User: A phenylalanine stands out in this site, on a strand of a Streptomyces protease complex subunit from the PrcB family. I have a 75-residue minibinder to go with it.

Target, possibly a single domain: MTPRRTGEIAFDHLVKGHHCGVRVATATVVRDQETWNGLWRSVTFGSSSPSEPPAVDWASRMVVFVGIGTRNTGGYQVEITRLYEEDDAIRVYMRETCPGPRAMVTCALTHPFHAVTSARRPDHVVFDFRLEIVTRE

Starting binder: DEILKRKVATDKKGYIYIMNVYYAEIRGEDKVVARVNKYNKKGNFVLMQLSTFPASVDPRAVDMAVTDDGEIIVG

Co-folded model of the target and the binder:
């Protein structure tokens, strides 16, 4: 019998960037090496020197990955800011930060993403993703 | 917000895809949004994919296809 869980879930930064092959806004939870390898191949698609995926202890951890898709300039980022569990649901809070109206940005496409690890949760737990958009000054 | 179109699809590996299409405001602009949730054959969440289109796009004309490689194409 598993007690109900409610509250903040601690998480650790794993990897973040603004250049990746995941070009459609996507959110996923990864619980095994094979899935992580596949996702990481997508993240590094098009790289001339693709890196190995960051190491994860799948016995105790899971990965939460978010990508916001394509942006038309640099200066954008996405961050996972909070994981909150209520019963059998986890709400993942995300923040997209946009360049301000006077920012000097590159004129190149970017694909911001962020992945974190947290304590592994059972497969039946549902996930809900909430995006907050803020603009820099 | 009001769902203006829903489509359900499966692939031959048993994954289940549910698309919901609705209007939403994104970065101060009204958009047509298609959200696709993917579940495995046990019904457990796998991923969510989000596509946005100009508000001039007819939400009921938005459709979903899944390739043999498991790629979700919304258009």
């Amino acid at each position: 019998m598993t007690p109900r869980r409610t509250g903040e879930i601690a998480f650790d930064h794993l990897v973040k960037g603004h250049h990746c092959g995941v070009r459609v806004a996507t959110a996923t939870v990864v619980r095994d090496q094979e899935t992580w390898n596949g996702l990481w191949r997508s993240v590094t698609f098009g790289s001339s020197s693709p890196s190995e995926p960051p190491a994860v202890d799948w016995a105790s951890r899971m990965v939460v990955f978010v990508g916001i898709g394509t942006r038309n300039t640099g200066g954008y980022q996405v961050e996972i800011t909070r994981l909150y569990e209520e019963d059998d649901a986890i709400r993942v809070y995300m923040r997209e930060t946009c360049p301000g109206p006077r920012a000097m940005v590159t004129c190149a496409l970017t694909h911001p993403f962020h992945a974190v690890t947290s304590a592994r949760r059972p497969d039946h737990v549902v996930f809900d993703f909430r995006l907050e958009i803020v603009t820099r000054e | 917000d009001e769902i203006l179109k829903r489509k359900v699809a499966t692939d031959k590996k048993g994954y289940i895809y549910i698309m919901n299409v609705y209007y939403a405001e994104i970065r101060g602009e009204d958009k047509v949004v298609a959200r696709v949730n993917k579940y495995n054959k046990k019904g457990n969440f796998v991923l969510m994919q989000l596509s946005t289109f100009p508000a001039s796009v007819d939400p009921r004309a938005v459709d979903m296809a899944v390739t043999d490689d498991g790629e979700i194409i919304v258009g």

How do they meet?

Expert: All structures and binding outcomes here come from computation, not measurement. That phenylalanine is the target's F129, which joins F127 in contacting binder F45. The binder's fourth strand runs alongside a target strand, with V46, M48 and L50 hydrogen-bonding to target T28, A27 and A25 respectively. Binder R27 forms a salt bridge with target E96. Each round makes swaps in the template, meaning the best binder so far, and is judged against it.

User: Take I26V, L47S and L50F. I26 has no steady contact, L47 rests on target T28, and L50 pairs with target A25. I only have budget for gains. Does this qualify?

Expert: It doesn't; predicted binding falls sharply. No reliable bound structure emerges, so contacts cannot show which swap is responsible.

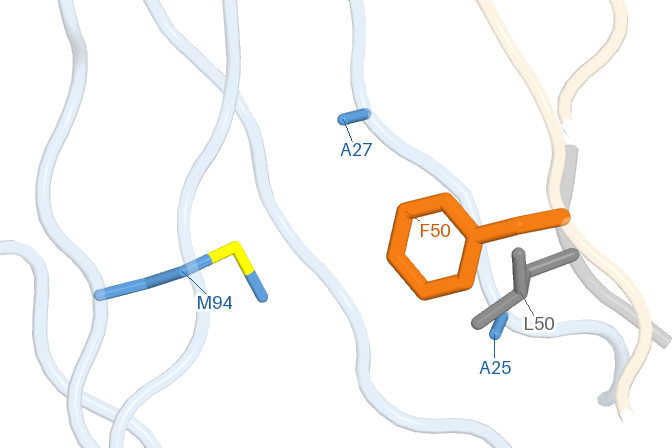
L50F beside target A25, A27 and M94, with the old side chain gray, the new one orange and target residues blue. Here and below, any dashes link polar atoms that lie close in one sampled model; the text follows the consensus of the predictions, so the two can differ.

User: What's the binding outcome of L50M alone, at that same backbone pairing with target A25?

Expert: A predicted improvement, so M50 enters the template. The backbone hydrogen bond is unchanged. Flexible methionine may settle more easily here, but the contacts don't explain the gain.

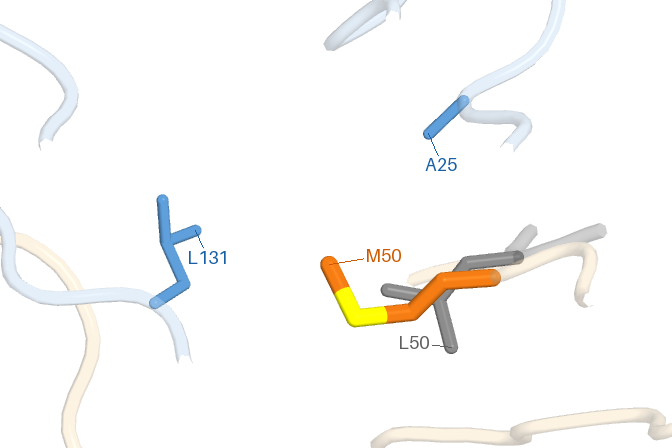
L50M with target A25 and L131.

User: R27 bridges to target E96 and touches C98 and I133, while F45 lies against target F127 and F129. Are R27Y and F45M favourable?

Expert: No, strongly unfavourable in the prediction, which finds no convincing way to dock the binder. A positive charge and an aromatic contact go together, and either loss could matter.

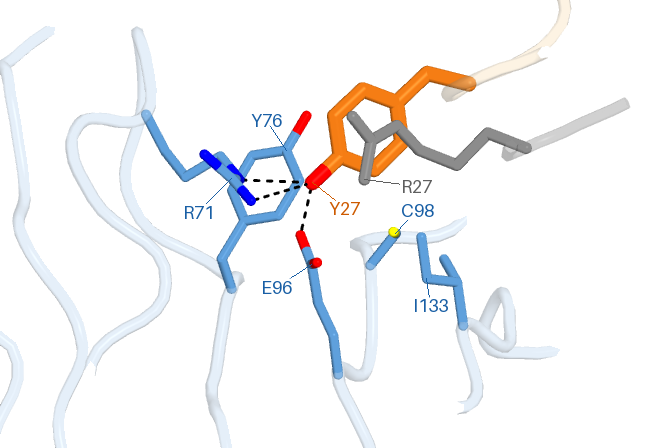
R27Y among target R71, Y76, E96, C98 and I133.

User: S51 makes no consistent contact with the target. Does S51Y earn a place in my budget?

Expert: It does; predicted binding goes up, and Y51 is carried forward. The tyrosine packs against target V24, and binder Q49 now touches and hydrogen-bonds to target T26. The ring probably covers a hydrophobic spot that serine cannot reach, steadying the neighbouring strand.

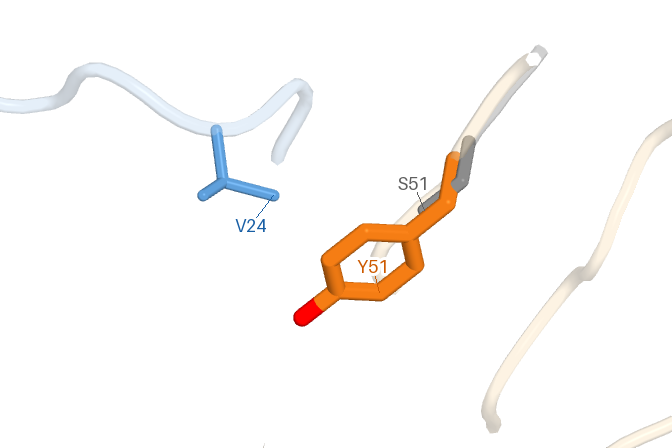
S51Y next to target V24.

User: What comes of F45V, which replaces the ring lying against target F127 and F129?

Expert: A reduction in predicted binding. Valine loses both phenylalanines and only grazes target V125, though binder N44 picks up target H124. It seems too short to fill the ring's space.

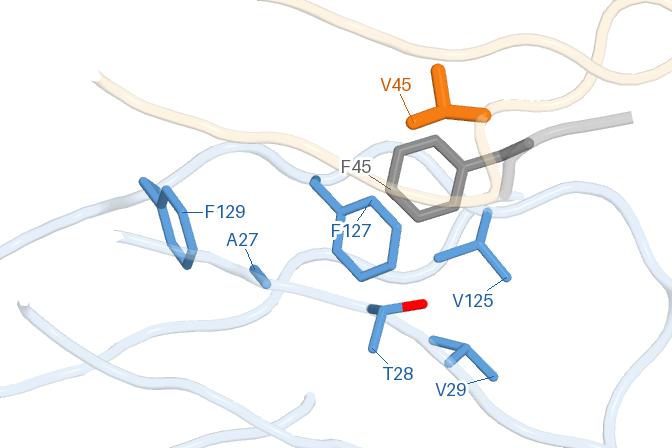
F45V near target V125, F127 and F129.

User: I26 brushes target I133, L47 sits on target T28, and M48 pairs with target A27 and touches F129. Is the set I26K, L47M and M48Y favourable?

Expert: No, it is predicted to be much worse, with no trustworthy pose. A charge beside hydrophobic target I133 or a bulky ring at binder position 48 could be responsible, but neither is isolated.

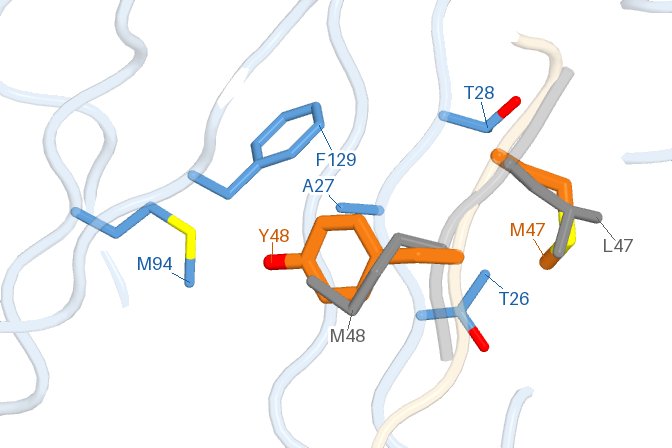
M48Y and L47M laid onto the earlier design's pose, near target T26, A27, T28 and F129.

User: N44 touches target D123, M50 pairs with target A25, and T52 has no lasting contact. Do N44Y, M50L and T52E make the cut?

Expert: They do; computed binding rises, and all three join the template. Y44 reaches target H124 as well as D123, L50 keeps the backbone bond, and E52 finds no steady partner. The tyrosine's broader surface is a plausible reason, though the gain belongs to the set, even with the earlier methionine reverted.

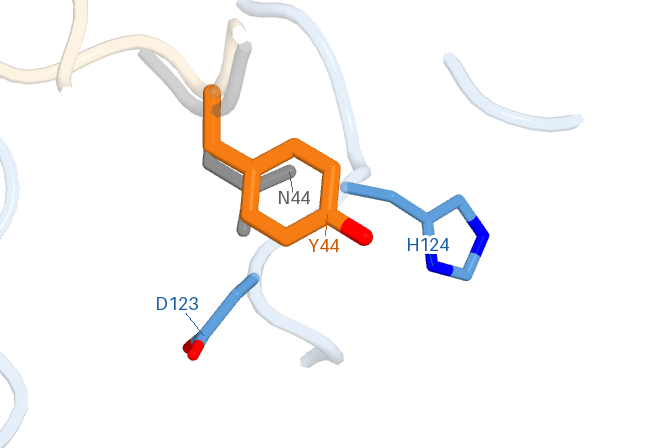
N44Y against target D123 and H124.

User: What's the outcome of N20D with I26L? N20 has no regular target contact, and I26 only skims target I133.

Expert: An improvement in the model, and both are kept. L26 now packs properly against target I133, while D20 still has no steady contact. Leucine branches farther from the backbone, which may suit that reach, but an indirect effect of D20 remains possible.

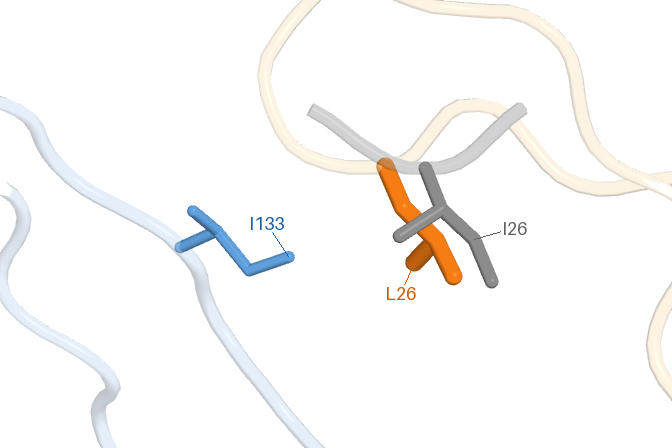
I26L beside target I133.

User: Q49 touches target V24 and T26 and hydrogen-bonds to the latter; L50 pairs with target A25. Are Q49W and L50I favourable?

Expert: No, predicted binding drops steeply. W49 keeps target V24 but loses T26, which binder L47 now touches. I50 retains the backbone bond and adds packing on target A25. The extra packing may be poor compensation for glutamine's hydrogen bond, although either swap could be at fault.

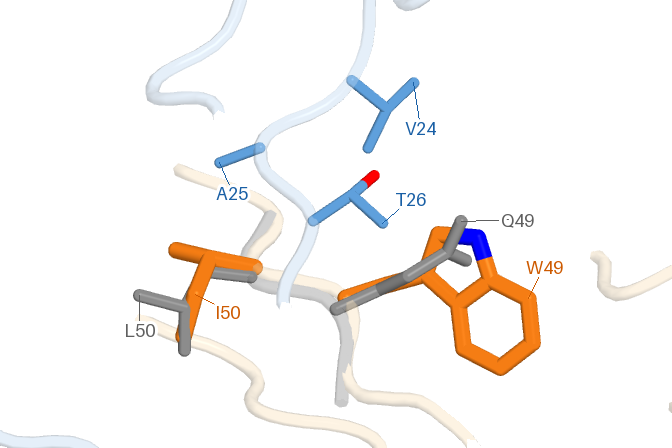
Q49W and L50I along target V24, A25 and T26.

User: M48 pairs with target A27 and touches F129, and L50 pairs with target A25. Are M48Y and L50F worth paying for?

Expert: They aren't; modelled binding goes down. Both backbone bonds survive, Y48 keeps target F129 and adds packing on A27, and binder F45 gains target T28. The contacts don't account for the decline, though two rings might crowd the paired strands.

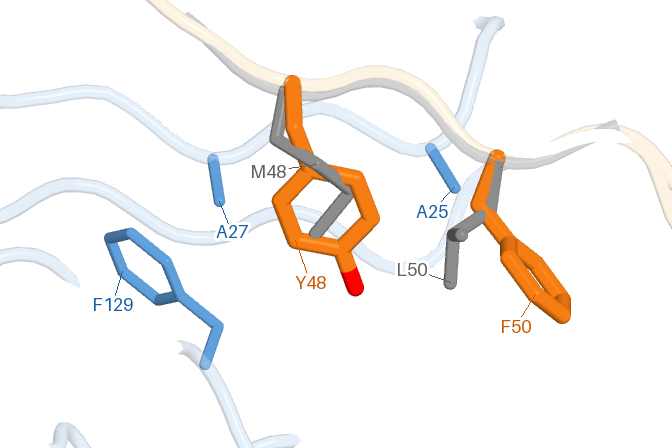
M48Y and L50F facing target A25, A27 and F129.

User: What happens with R27A, Y44N and F45Y? R27 holds the salt bridge to target E96, Y44 covers target D123 and H124, and F45 meets target F127 and F129.

Expert: A large predicted reduction, with no dependable pose. The salt bridge becomes impossible, position 44 shrinks, and a polar hydroxyl is added at a hydrophobic contact. Their separate costs are unknown.

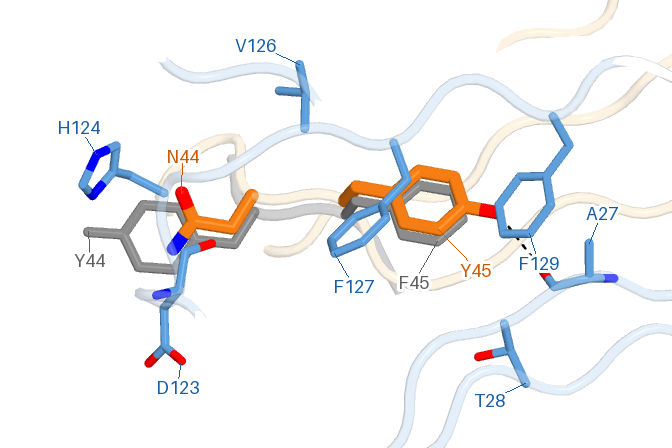
F45Y and Y44N near target D123, H124, F127 and F129.

User: Y51 packs against target V24. Is Y51D a favourable change?

Expert: No, it is computed to be highly unfavourable. D51 has no steady contact, and binder Q49 loses its packing and hydrogen bond with target T26. This mirrors S51Y, suggesting that the ring both covers the valine and supports the glutamine, which a short, charged side chain cannot do.

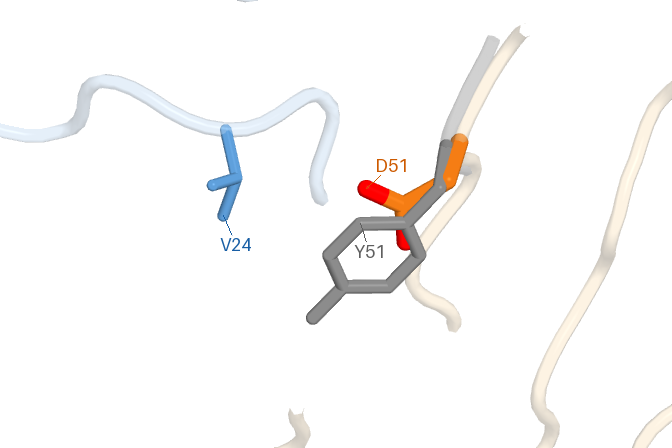
Y51D beside target V24.

User: F45 sits against target F127 and F129, L50 pairs with target A25, and E52 just reaches target R71. Do F45L, L50W and E52W qualify for my budget?

Expert: They don't; predicted binding is far lower. L45 merely brushes target F127, and W52 has no steady contact. W50 keeps its backbone bond and spreads over target A25, T26, A27 and F129. Binder L47 gains target T26, while binder R27 loses target C98. The tryptophan's broad contact fails to rescue the set, perhaps because the ring at 45 is gone.

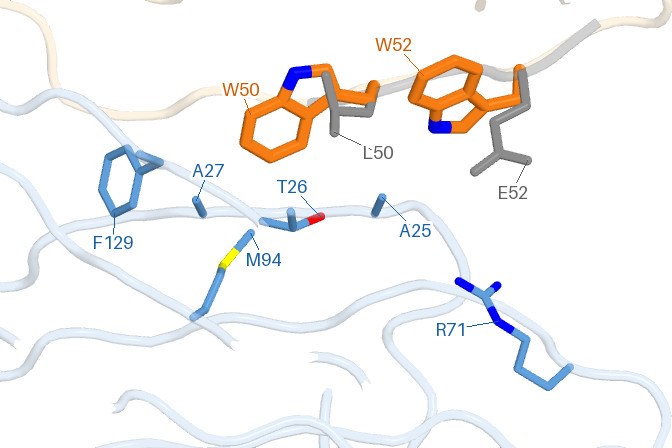
L50W and E52W with target A25, T26, A27, R71 and F129.

User: What's the outcome of M48V, where methionine pairs with target A27 and touches F129?

Expert: No meaningful shift is predicted, so the template keeps M48. Valine preserves both interactions and adds packing on target A27. It suits strands well, and a compact hydrophobic side chain appears sufficient here.

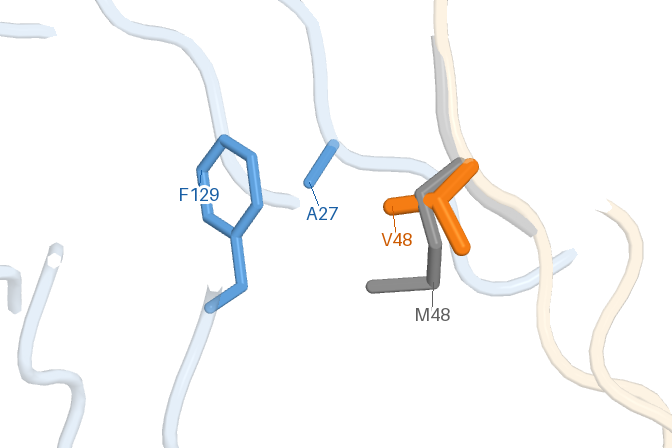
M48V with target A27 and F129.

User: Is M48F with A61K favourable? M48 has those same contacts with target A27 and F129, and A61 has no steady one.

Expert: No, the prediction is unfavourable. F48 makes the same contacts as valine did, and K61 gains no partner. Every variant with a ring at 48 has fared worse, hinting at limited room, but each carries other swaps too.

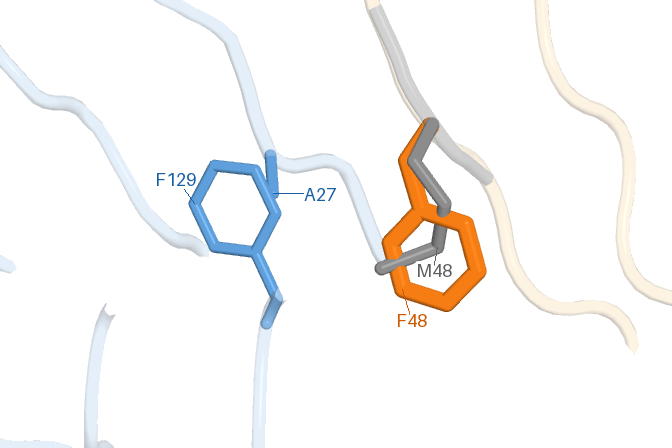
M48F with target A27 and F129.

User: Y44 rests on target D123 and H124, and Y51 on target V24. Should my budget cover Y44M with Y51E?

Expert: It shouldn't; expected binding goes down. M44 trades target H124 for R31, binder F45 gains target V29 and a backbone hydrogen bond to R31, and binder V46 pairs with target V29. However, E51 hardly reaches target V24, and binder Q49 again loses target T26. Losses at this end of the strand seem to outweigh gains at the other.

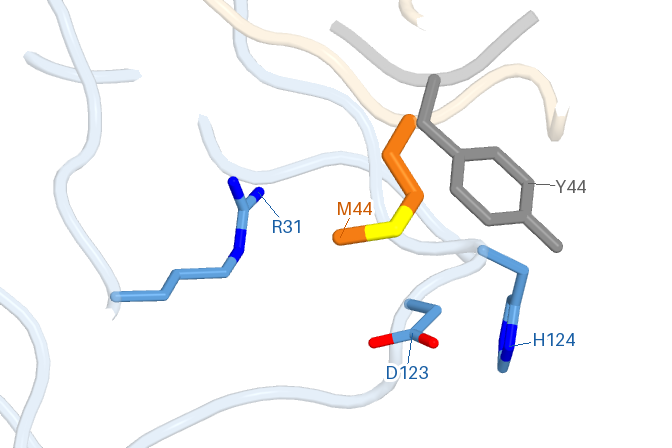
Y44M near target R31, D123 and H124.

User: What results from F45M with V46I? F45 contacts target F127 and F129, and V46 has a backbone hydrogen bond to target T28.

Expert: A large reduction in modelled binding. M45 keeps target F129 but loses F127, I46 retains the hydrogen bond, and binder L47 gains target T26. In line with F45V, the missing ring is the likelier cause, though I46 may contribute.

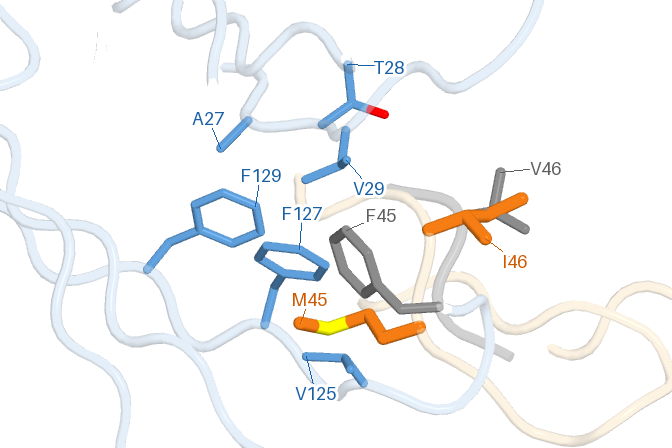
F45M and V46I near target T28, F127 and F129.

User: R27 bridges to target E96, packs on C98 and I133, and lies near the similarly charged R71. Is R27M favourable?

Expert: No, predicted binding is much weaker. Methionine still packs on target C98 and I133, but the salt bridge disappears and binder L26 loses target I133. The pairing with target E96 apparently outweighs any repulsion from R71, and may also hold the neighbouring leucine in place.

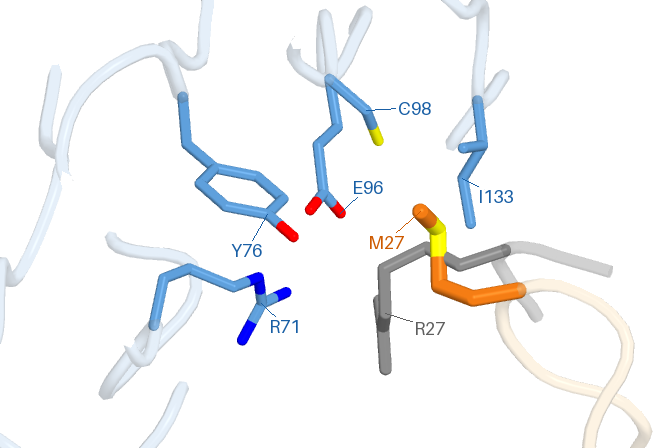
R27M among target R71, Y76, E96, C98 and I133.

User: Which design comes out best overall?

Expert: The template from round eight, carrying N20D, I26L, N44Y, S51Y and T52E. It is predicted to bind far better than the start, with a confidently modelled interface.

Final binder: DEILKRKVATDKKGYIYIMDVYYAELRGEDKVVARVNKYNKKGYFVLMQLYEFPASVDPRAVDMAVTDDGEIIVG

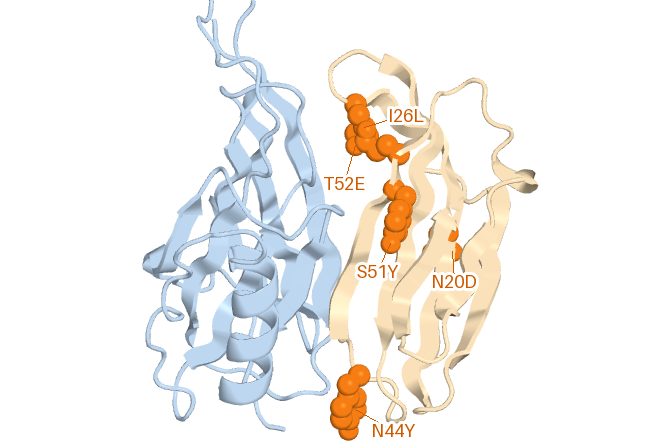
The whole final complex, with the target pale blue, the binder pale orange and side chains that differ from the start as orange spheres.

User: What does this target want from a binder?

Expert: The predictions favour a strand whose positions 46, 48 and 50 hydrogen-bond through the backbone to target T28, A27 and A25. Around it, single swaps give the clearest support to three binder side chains: arginine at 27 for target E96, phenylalanine at 45 for target F127 and F129, and tyrosine at 51 for target V24.

They also favour glutamine at 49 for its hydrogen bond to target T26, leucine at 26 against target I133, and tyrosine at 44 over target D123 and H124, though that evidence comes from combined swaps. Moderate hydrophobic side chains suit the strand: methionine or valine at 48, and leucine or methionine at 50.

The predictions argue against removing the charge at 27, shrinking the ring at 45 or putting an acid at 51. More tentatively, avoid rings at 48 and 50, where variants fare worse even when they add contacts.